Shaping a minibinder for a halobacterial HTH protein

A phenylalanine near the end of a helix is the landmark of this site on an HTH iclR-type domain-containing protein from Halobacteria. Valines and leucines line the same helix, an acidic loop follows it, and the target's N-terminal loop lies alongside.

Target sequence: MSEGSFPVTPGSSEYTTLSFLVARCGRRFSPDEIAAHTDISETKVSNAVAQLVEWRLVQQAAIEFYVDSDQAEEIRQRLRSLDTVVQLFETEPTDDAYAEPGWTDEVPSLSVGQDDRS

Starting binder, 74 residues: RRELKRKLMRVAPRLAEEDPSPYGLEAFLQVARYYFRKAAEEGEEDEEELEEEIEEVEEYARKVFEEALKRAAQ

Structure prediction before any mutation:
Amino acid sequence: MSEGSFPVTPGSSEYTTLSFLVARCGRRFSPDEIAAHTDISETKVSNAVAQLVEWRLVQQAAIEFYVDSDQAEEIRQRLRSLDTVVQLFETEPTDDAYAEPGWTDEVPSLSVGQDDRS
Amino acid sequence: RRELKRKLMRVAPRLAEEDPSPYGLEAFLQVARYYFRKAAEEGEEDEEELEEEIEEVEEYARKVFEEALKRAAQ
């Protein structure tokens, strides 16, 4: 029942750690192995896996962590969807004078009075 | 701000086209709420206006994804 929102935030250590583990679902890794592969400090990885276990996205076996193969497809889909949203949002032009390449060949942006007319 | 709302409303149909799934809609709403929360923390707009704007974005996104999901199911 509790499908609510997916708790992982793009750009977080949890996101990067989960992406690594789901790509290798079923395989177990210690925090130092994860850190070596992801360029995230071992301390941040340790905090990230603890949070991911609390959210039940990652399983723990002794000092190792893994994504359950039964969950892997759902997690991949959710991560892919998040990545796609962020990518589209970051590449979408703003309503500034740069709705296109933002060159000078259009209407001059006279400081535009960007003091927010709304 | 108004730029945020407009940008999100342009992203929603593009996302629905690339990822016509419930997970796509959920991800969109999560990201939209994140940016609106960030805008509220920076104090750029009145909280009531931001709540109205996010509600409009969410309603629009749900309609866009509903149509995209129907097309994908055909």

Every structure and outcome described here is computed, not measured.

At the start, binder helix 1 places L4, K7, L8 and V11 against that phenylalanine, target F89, while its arginines pair with target E92 and D95. Binder helix 2 follows the target helix from E74 to F89 and also reaches the N-terminal loop. Each trial makes one or more replacements in the working design, the best so far, and is compared with it.

Trial 1. What does A27N, in binder helix 2, do?

Result: The variant ranks far lower and is dropped. Binder A27 rests against target S81 and L82, whereas with asparagine the binder cannot be placed reliably. A larger, polar side chain probably fits poorly where the helices approach so closely.

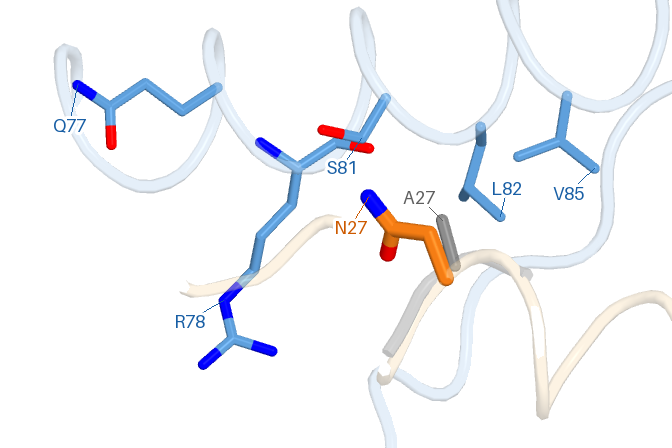
A27N, overlaid on the earlier pose near target S81, L82 and V85, with the old side chain gray, the new one orange and target residues blue. The close-ups each come from a single predicted structure, whose polar contacts are dashed; the text goes by what most predictions agree on, which may be fewer bonds.

Trial 2. How does R2K/E26D, which preserves both charges, compare?

Result: The ranking is essentially unchanged, and neither replacement is kept. Binder position 2 makes no lasting contact either way. The shorter D26 gives up the packing of E26 against target S5 but still forms the salt bridge to target R78, so some shortening seems tolerable.

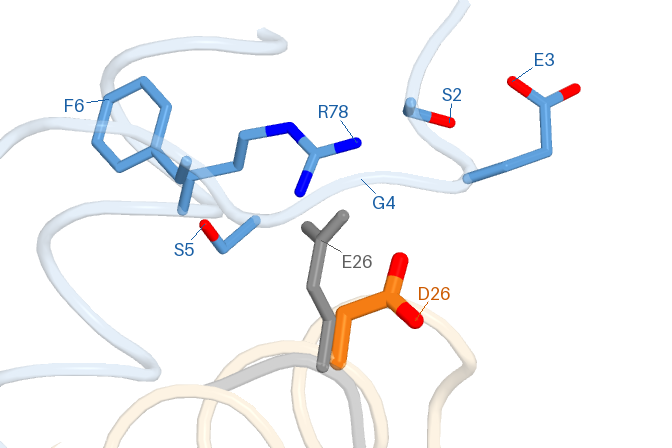
E26D beside target S5, F6 and R78.

Trial 3. What follows from R1Y/D19I, both in binder loops?

Result: The modelled interaction gets weaker, and the pair is discarded. Neither residue at binder position 1 engages the target steadily. Binder D19 hydrogen-bonds to target S81, while isoleucine can only lie against S81 and T84. The salt bridge from binder R6 to target D95 also disappears. Depriving the serine of a polar partner may be the cost, though the replacements are not tested separately.

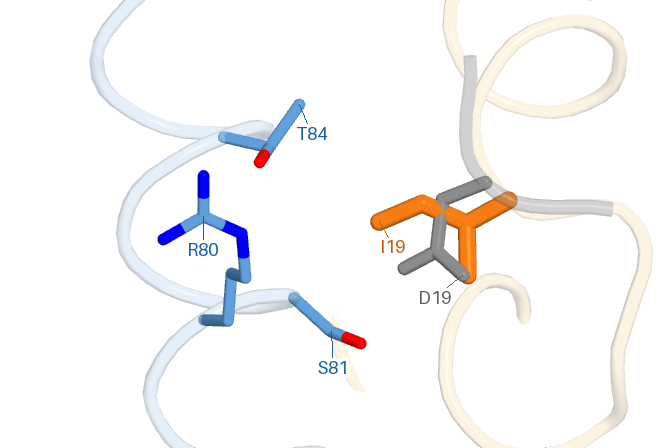
D19I with target R80, S81 and T84.

Trial 4. What happens when F28L/Q30N shrinks two side chains in helix 2?

Result: The pair is predicted to impair binding and is not kept. Binder L28 still meets target V85, as F28 does. Binder Q30 hydrogen-bonds to the backbone of target F6 and V8, but N30 reaches only F6. Binder R6 also loses target D95, and binder R10 stops packing against target E92. Either smaller side chain could be responsible.

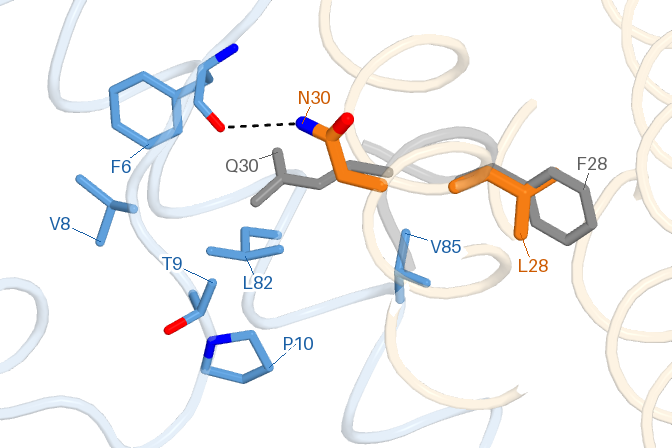
Q30N and F28L near target F6, V8, L82 and V85.

Trial 5. Where does K7L/S21Y rank?

Result: About level, so the working design stays. Binder K7 hydrogen-bonds to the backbone of target F89 and E92. Leucine cannot do so, but it keeps the packing against both and adds target T94. In the binder loop, S21 grazes target S81 and Y21 finds no steady partner. Elsewhere, binder Q30 gains target L82 and binder R6 loses target D95. New packing may offset the lost polar bonds.

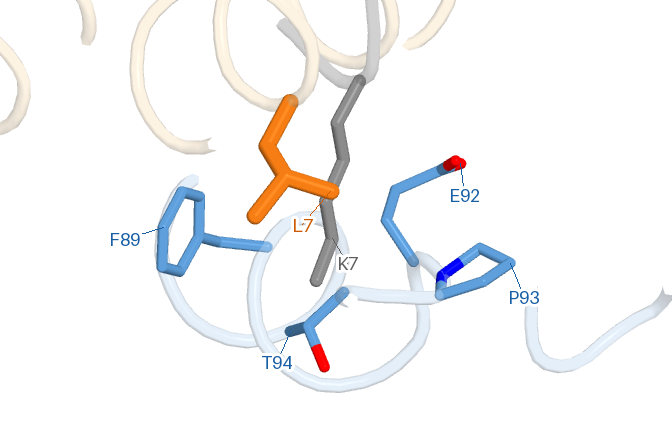
K7L against target F89, E92 and T94.

Trial 6. What is the effect of L8V/A27Y?

Result: The modelled interaction gets much weaker, and both are dropped. In the working design, binder L8 touches target F89 and binder A27 touches target S81 and L82; the variant has no dependable arrangement. Given trial 1, crowding by tyrosine is the likely cause, although the shorter V8 may contribute.

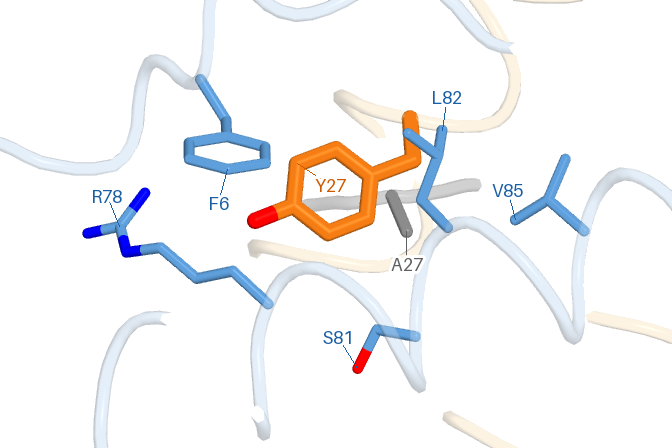
A27Y among target F6, S81, L82 and V85.

Trial 7. How does A27H fare alone?

Result: It ranks lower, and alanine stays. Histidine retains target S81 and L82, adds R78 and hydrogen-bonds to S81. Binder Y34 and Y35 also gain target T9 and E90, respectively. However, binder Y23 loses target E74 and Q77, and binder F28 loses target V85. The ring appears to win local contacts by unseating other parts of helix 2.

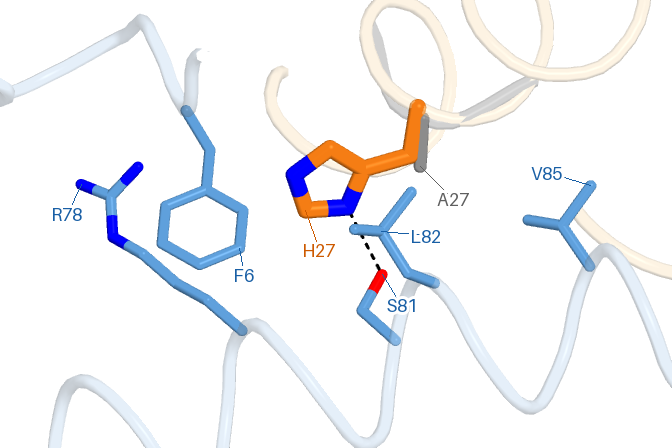
A27H near target R78, S81 and L82, with the old binder overlaid on the new pose.

Trial 8. What does R6Q, removing a charge from helix 1, change?

Result: Predicted binding is much the same, and R6 stays. Its salt bridge to target D95 vanishes, and glutamine makes no steady contact instead. That bridge therefore seems dispensable, and its loss alone is an unlikely explanation for trials 3 and 4.

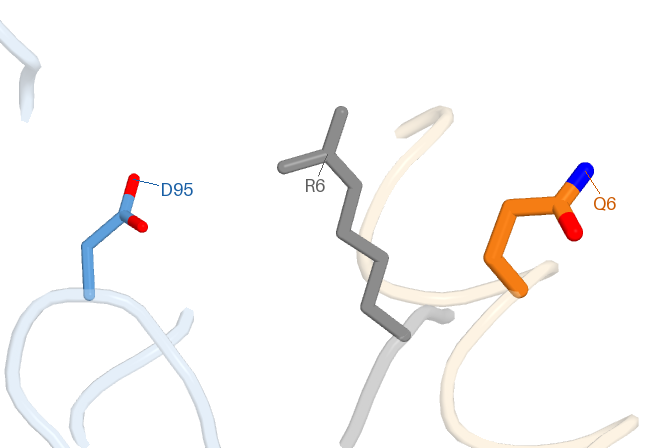
R6Q beside target D95.

Trial 9. What comes of K7E/L15I/E26A?

Result: The combination is predicted to impair binding and is discarded. Binder E7 still touches target F89 but loses lysine's backbone hydrogen bonds and its contact with E92. Binder I15 keeps target V85 and L88 but not T84, and binder A26 gives up target S5 and the R78 salt bridge. Packing also recedes between binder R10 and V11 and target E92, and between binder R14 and target L88. Repulsion between E7 and the acidic loop is plausible, but no replacement is isolated.

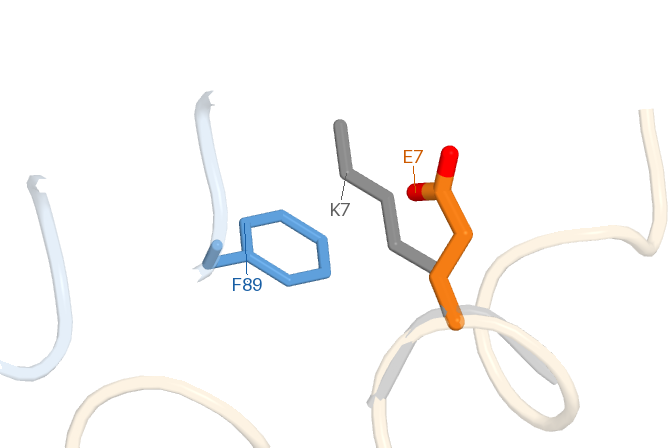
K7E at target F89, with the old binder overlaid on the new pose.

Trial 10. How does the design respond to R6Q/R14K/E26Q?

Result: Its rank hardly moves, and nothing is carried forward. Binder Q6 again lacks the bridge to target D95. Binder K14 keeps the salt bridge to target E92 without arginine's packing against L88. Binder Q26 lies against target G4 instead of S5 and exchanges the R78 salt bridge for a hydrogen bond, suggesting that a neutral polar partner can serve there.

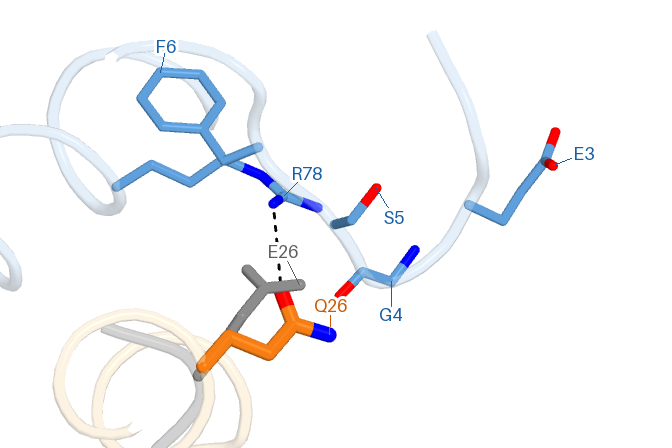
E26Q near target G4, S5 and R78.

Trial 11. What does L15V/G24N do, with a replacement in each of helices 1 and 2?

Result: The modelled interaction gets stronger, and this becomes the working design. Binder G24 only skims target S81 and V85, whereas asparagine hydrogen-bonds to S81, which loses its bond to binder D19. Binder V15 keeps target V85 and L88 but releases T84, and binder Y34 gains target T9. Holding the serine from a helix may be better than holding it from a loop, though V15 could share the credit.

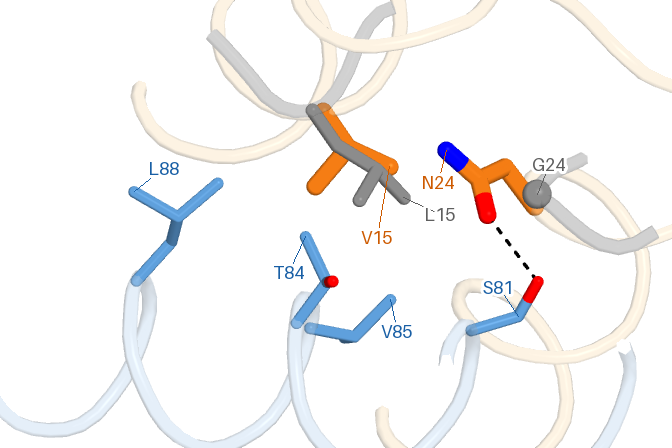
L15V and G24N along target S81, T84, V85 and L88.

Trial 12. How does V31Y/Y34F, further along helix 2, compare?

Result: This variant ranks lower and is set aside. Binder V31 touches target V85, and tyrosine extends to V86 and F89 as well. Binder F34 loses the contact of Y34 with target T9. Either the bulk at 31 or the lost loop contact might explain the decline.

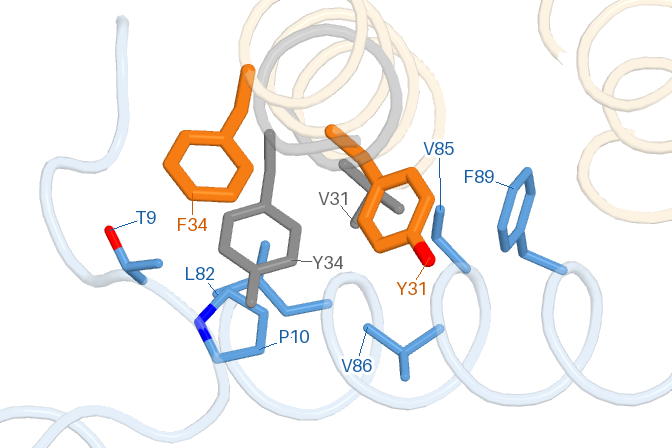
V31Y and Y34F with target T9, V85, V86 and F89.

Trial 13. What about R1S, at the binder's N-terminus?

Result: It is predicted to improve binding and joins the working design. Binder R1 only brushes target D96, and serine has no steady target contact. The contacts do not explain this gain.

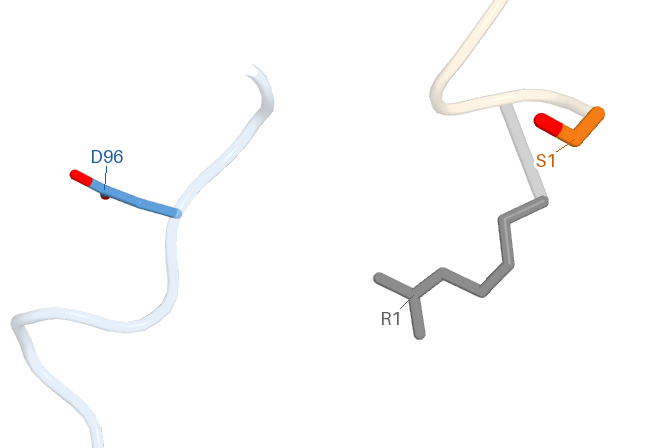
R1S shown with target D96.

Trial 14. What does V31Y do by itself?

Result: The modelled interaction weakens, so valine remains. Where binder V31 meets target V85, tyrosine also meets P10, V86 and F89. This replacement is thus unfavorable without Y34F. The large ring probably fits poorly between the helices, however many neighbors it touches.

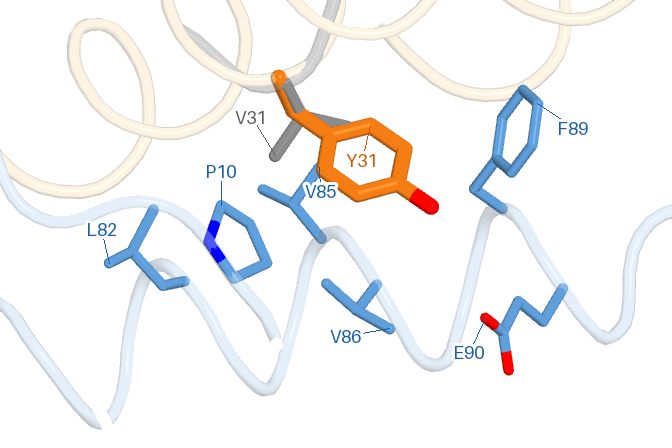
V31Y among target P10, V85, V86 and F89.

Trial 15. Where does V15A/Q30T/Y35Q, with three smaller side chains, rank?

Result: Higher, and all three enter the working design. Binder Q30 at this stage hydrogen-bonds to the backbone of target V8. Threonine, which offers both a hydroxyl and a methyl group, bonds instead to the backbone of target F6 and nestles against F6 and L82. Binder A15 has only a faint touch on target V85, where valine packs, and binder Q35 preserves tyrosine's contact with target F89. Binder E26, A27 and V31 gain target F6, V85 and F89, respectively. Smaller side chains may let helix 2 settle closer, but their individual contributions are unknown.

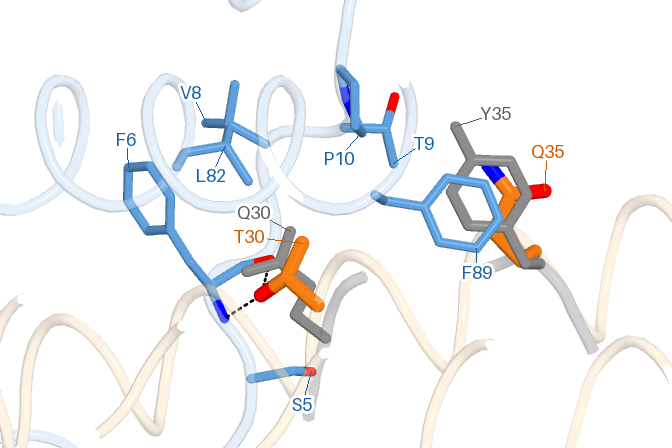
Q30T and Y35Q near target F6, V8, L82 and F89.

Trial 16. What follows from L4K/Y34F?

Result: The modelled interaction is about as strong as before, and neither is adopted. Binder K4 loses leucine's contact with target F89, while binder F34 lies against target T9 and P10 just as tyrosine does. In this setting, neither the L4 contact nor the tyrosine hydroxyl appears essential.

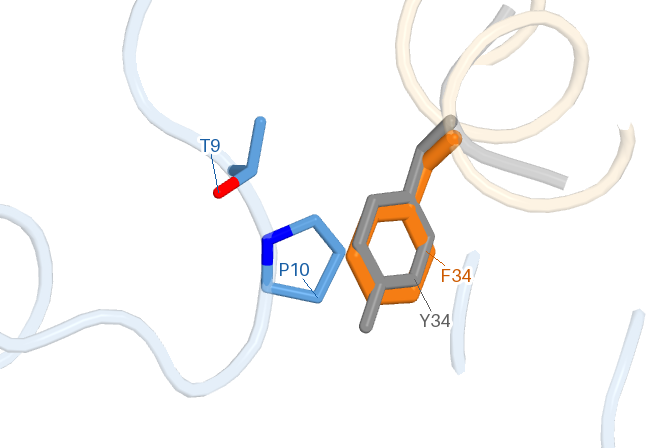
Y34F beside target T9 and P10.

The best design overall comes from trial 15. It carries R1S/V15A/G24N/Q30T/Y35Q, with position 15 having passed from leucine through valine to alanine. It ranks far higher than the start, and its interface is predicted with confidence.

Final sequence: SRELKRKLMRVAPRAAEEDPSPYNLEAFLTVARYQFRKAAEEGEEDEEELEEEIEEVEEYARKVFEEALKRAAQ

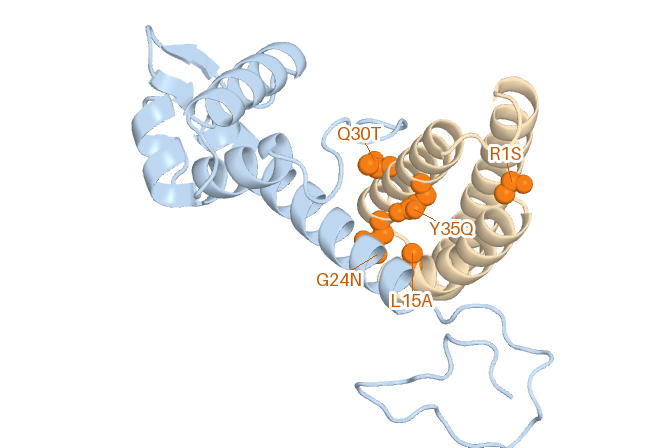
The whole final complex, with the target pale blue, the binder pale orange and side chains that differ from the start as orange spheres.

For this target, the predictions favor compact side chains at the center of binder helix 2. Alanine suits position 27, against target S81, L82 and V85, and valine suits position 31, against target V85, V86 and F89. Nearby, they favor short hydrogen-bonding residues: binder N24 for target S81 and binder T30 for the backbone of target F6, although each arrives with other replacements, including a smaller residue at 15. Aromatic binder residues flank this center, with Y23 on target E74, Q77 and R78, F28 on target V85, and Y34 on target T9 and P10. Binder position 26 can meet target R78 with either an acid or an amide.

On helix 1, the favored design covers target L88 and F89 with nonpolar L8 and V11 and the long side chain of K7, while R10 and R14 supply positive charge to the acidic loop. Binder positions 4 and 6 look more forgiving. The predictions argue against asparagine or rings at 27 and tyrosine at 31. Less certainly, they also disfavor an acid at 7 and leaving target S81 or R78 without a polar partner.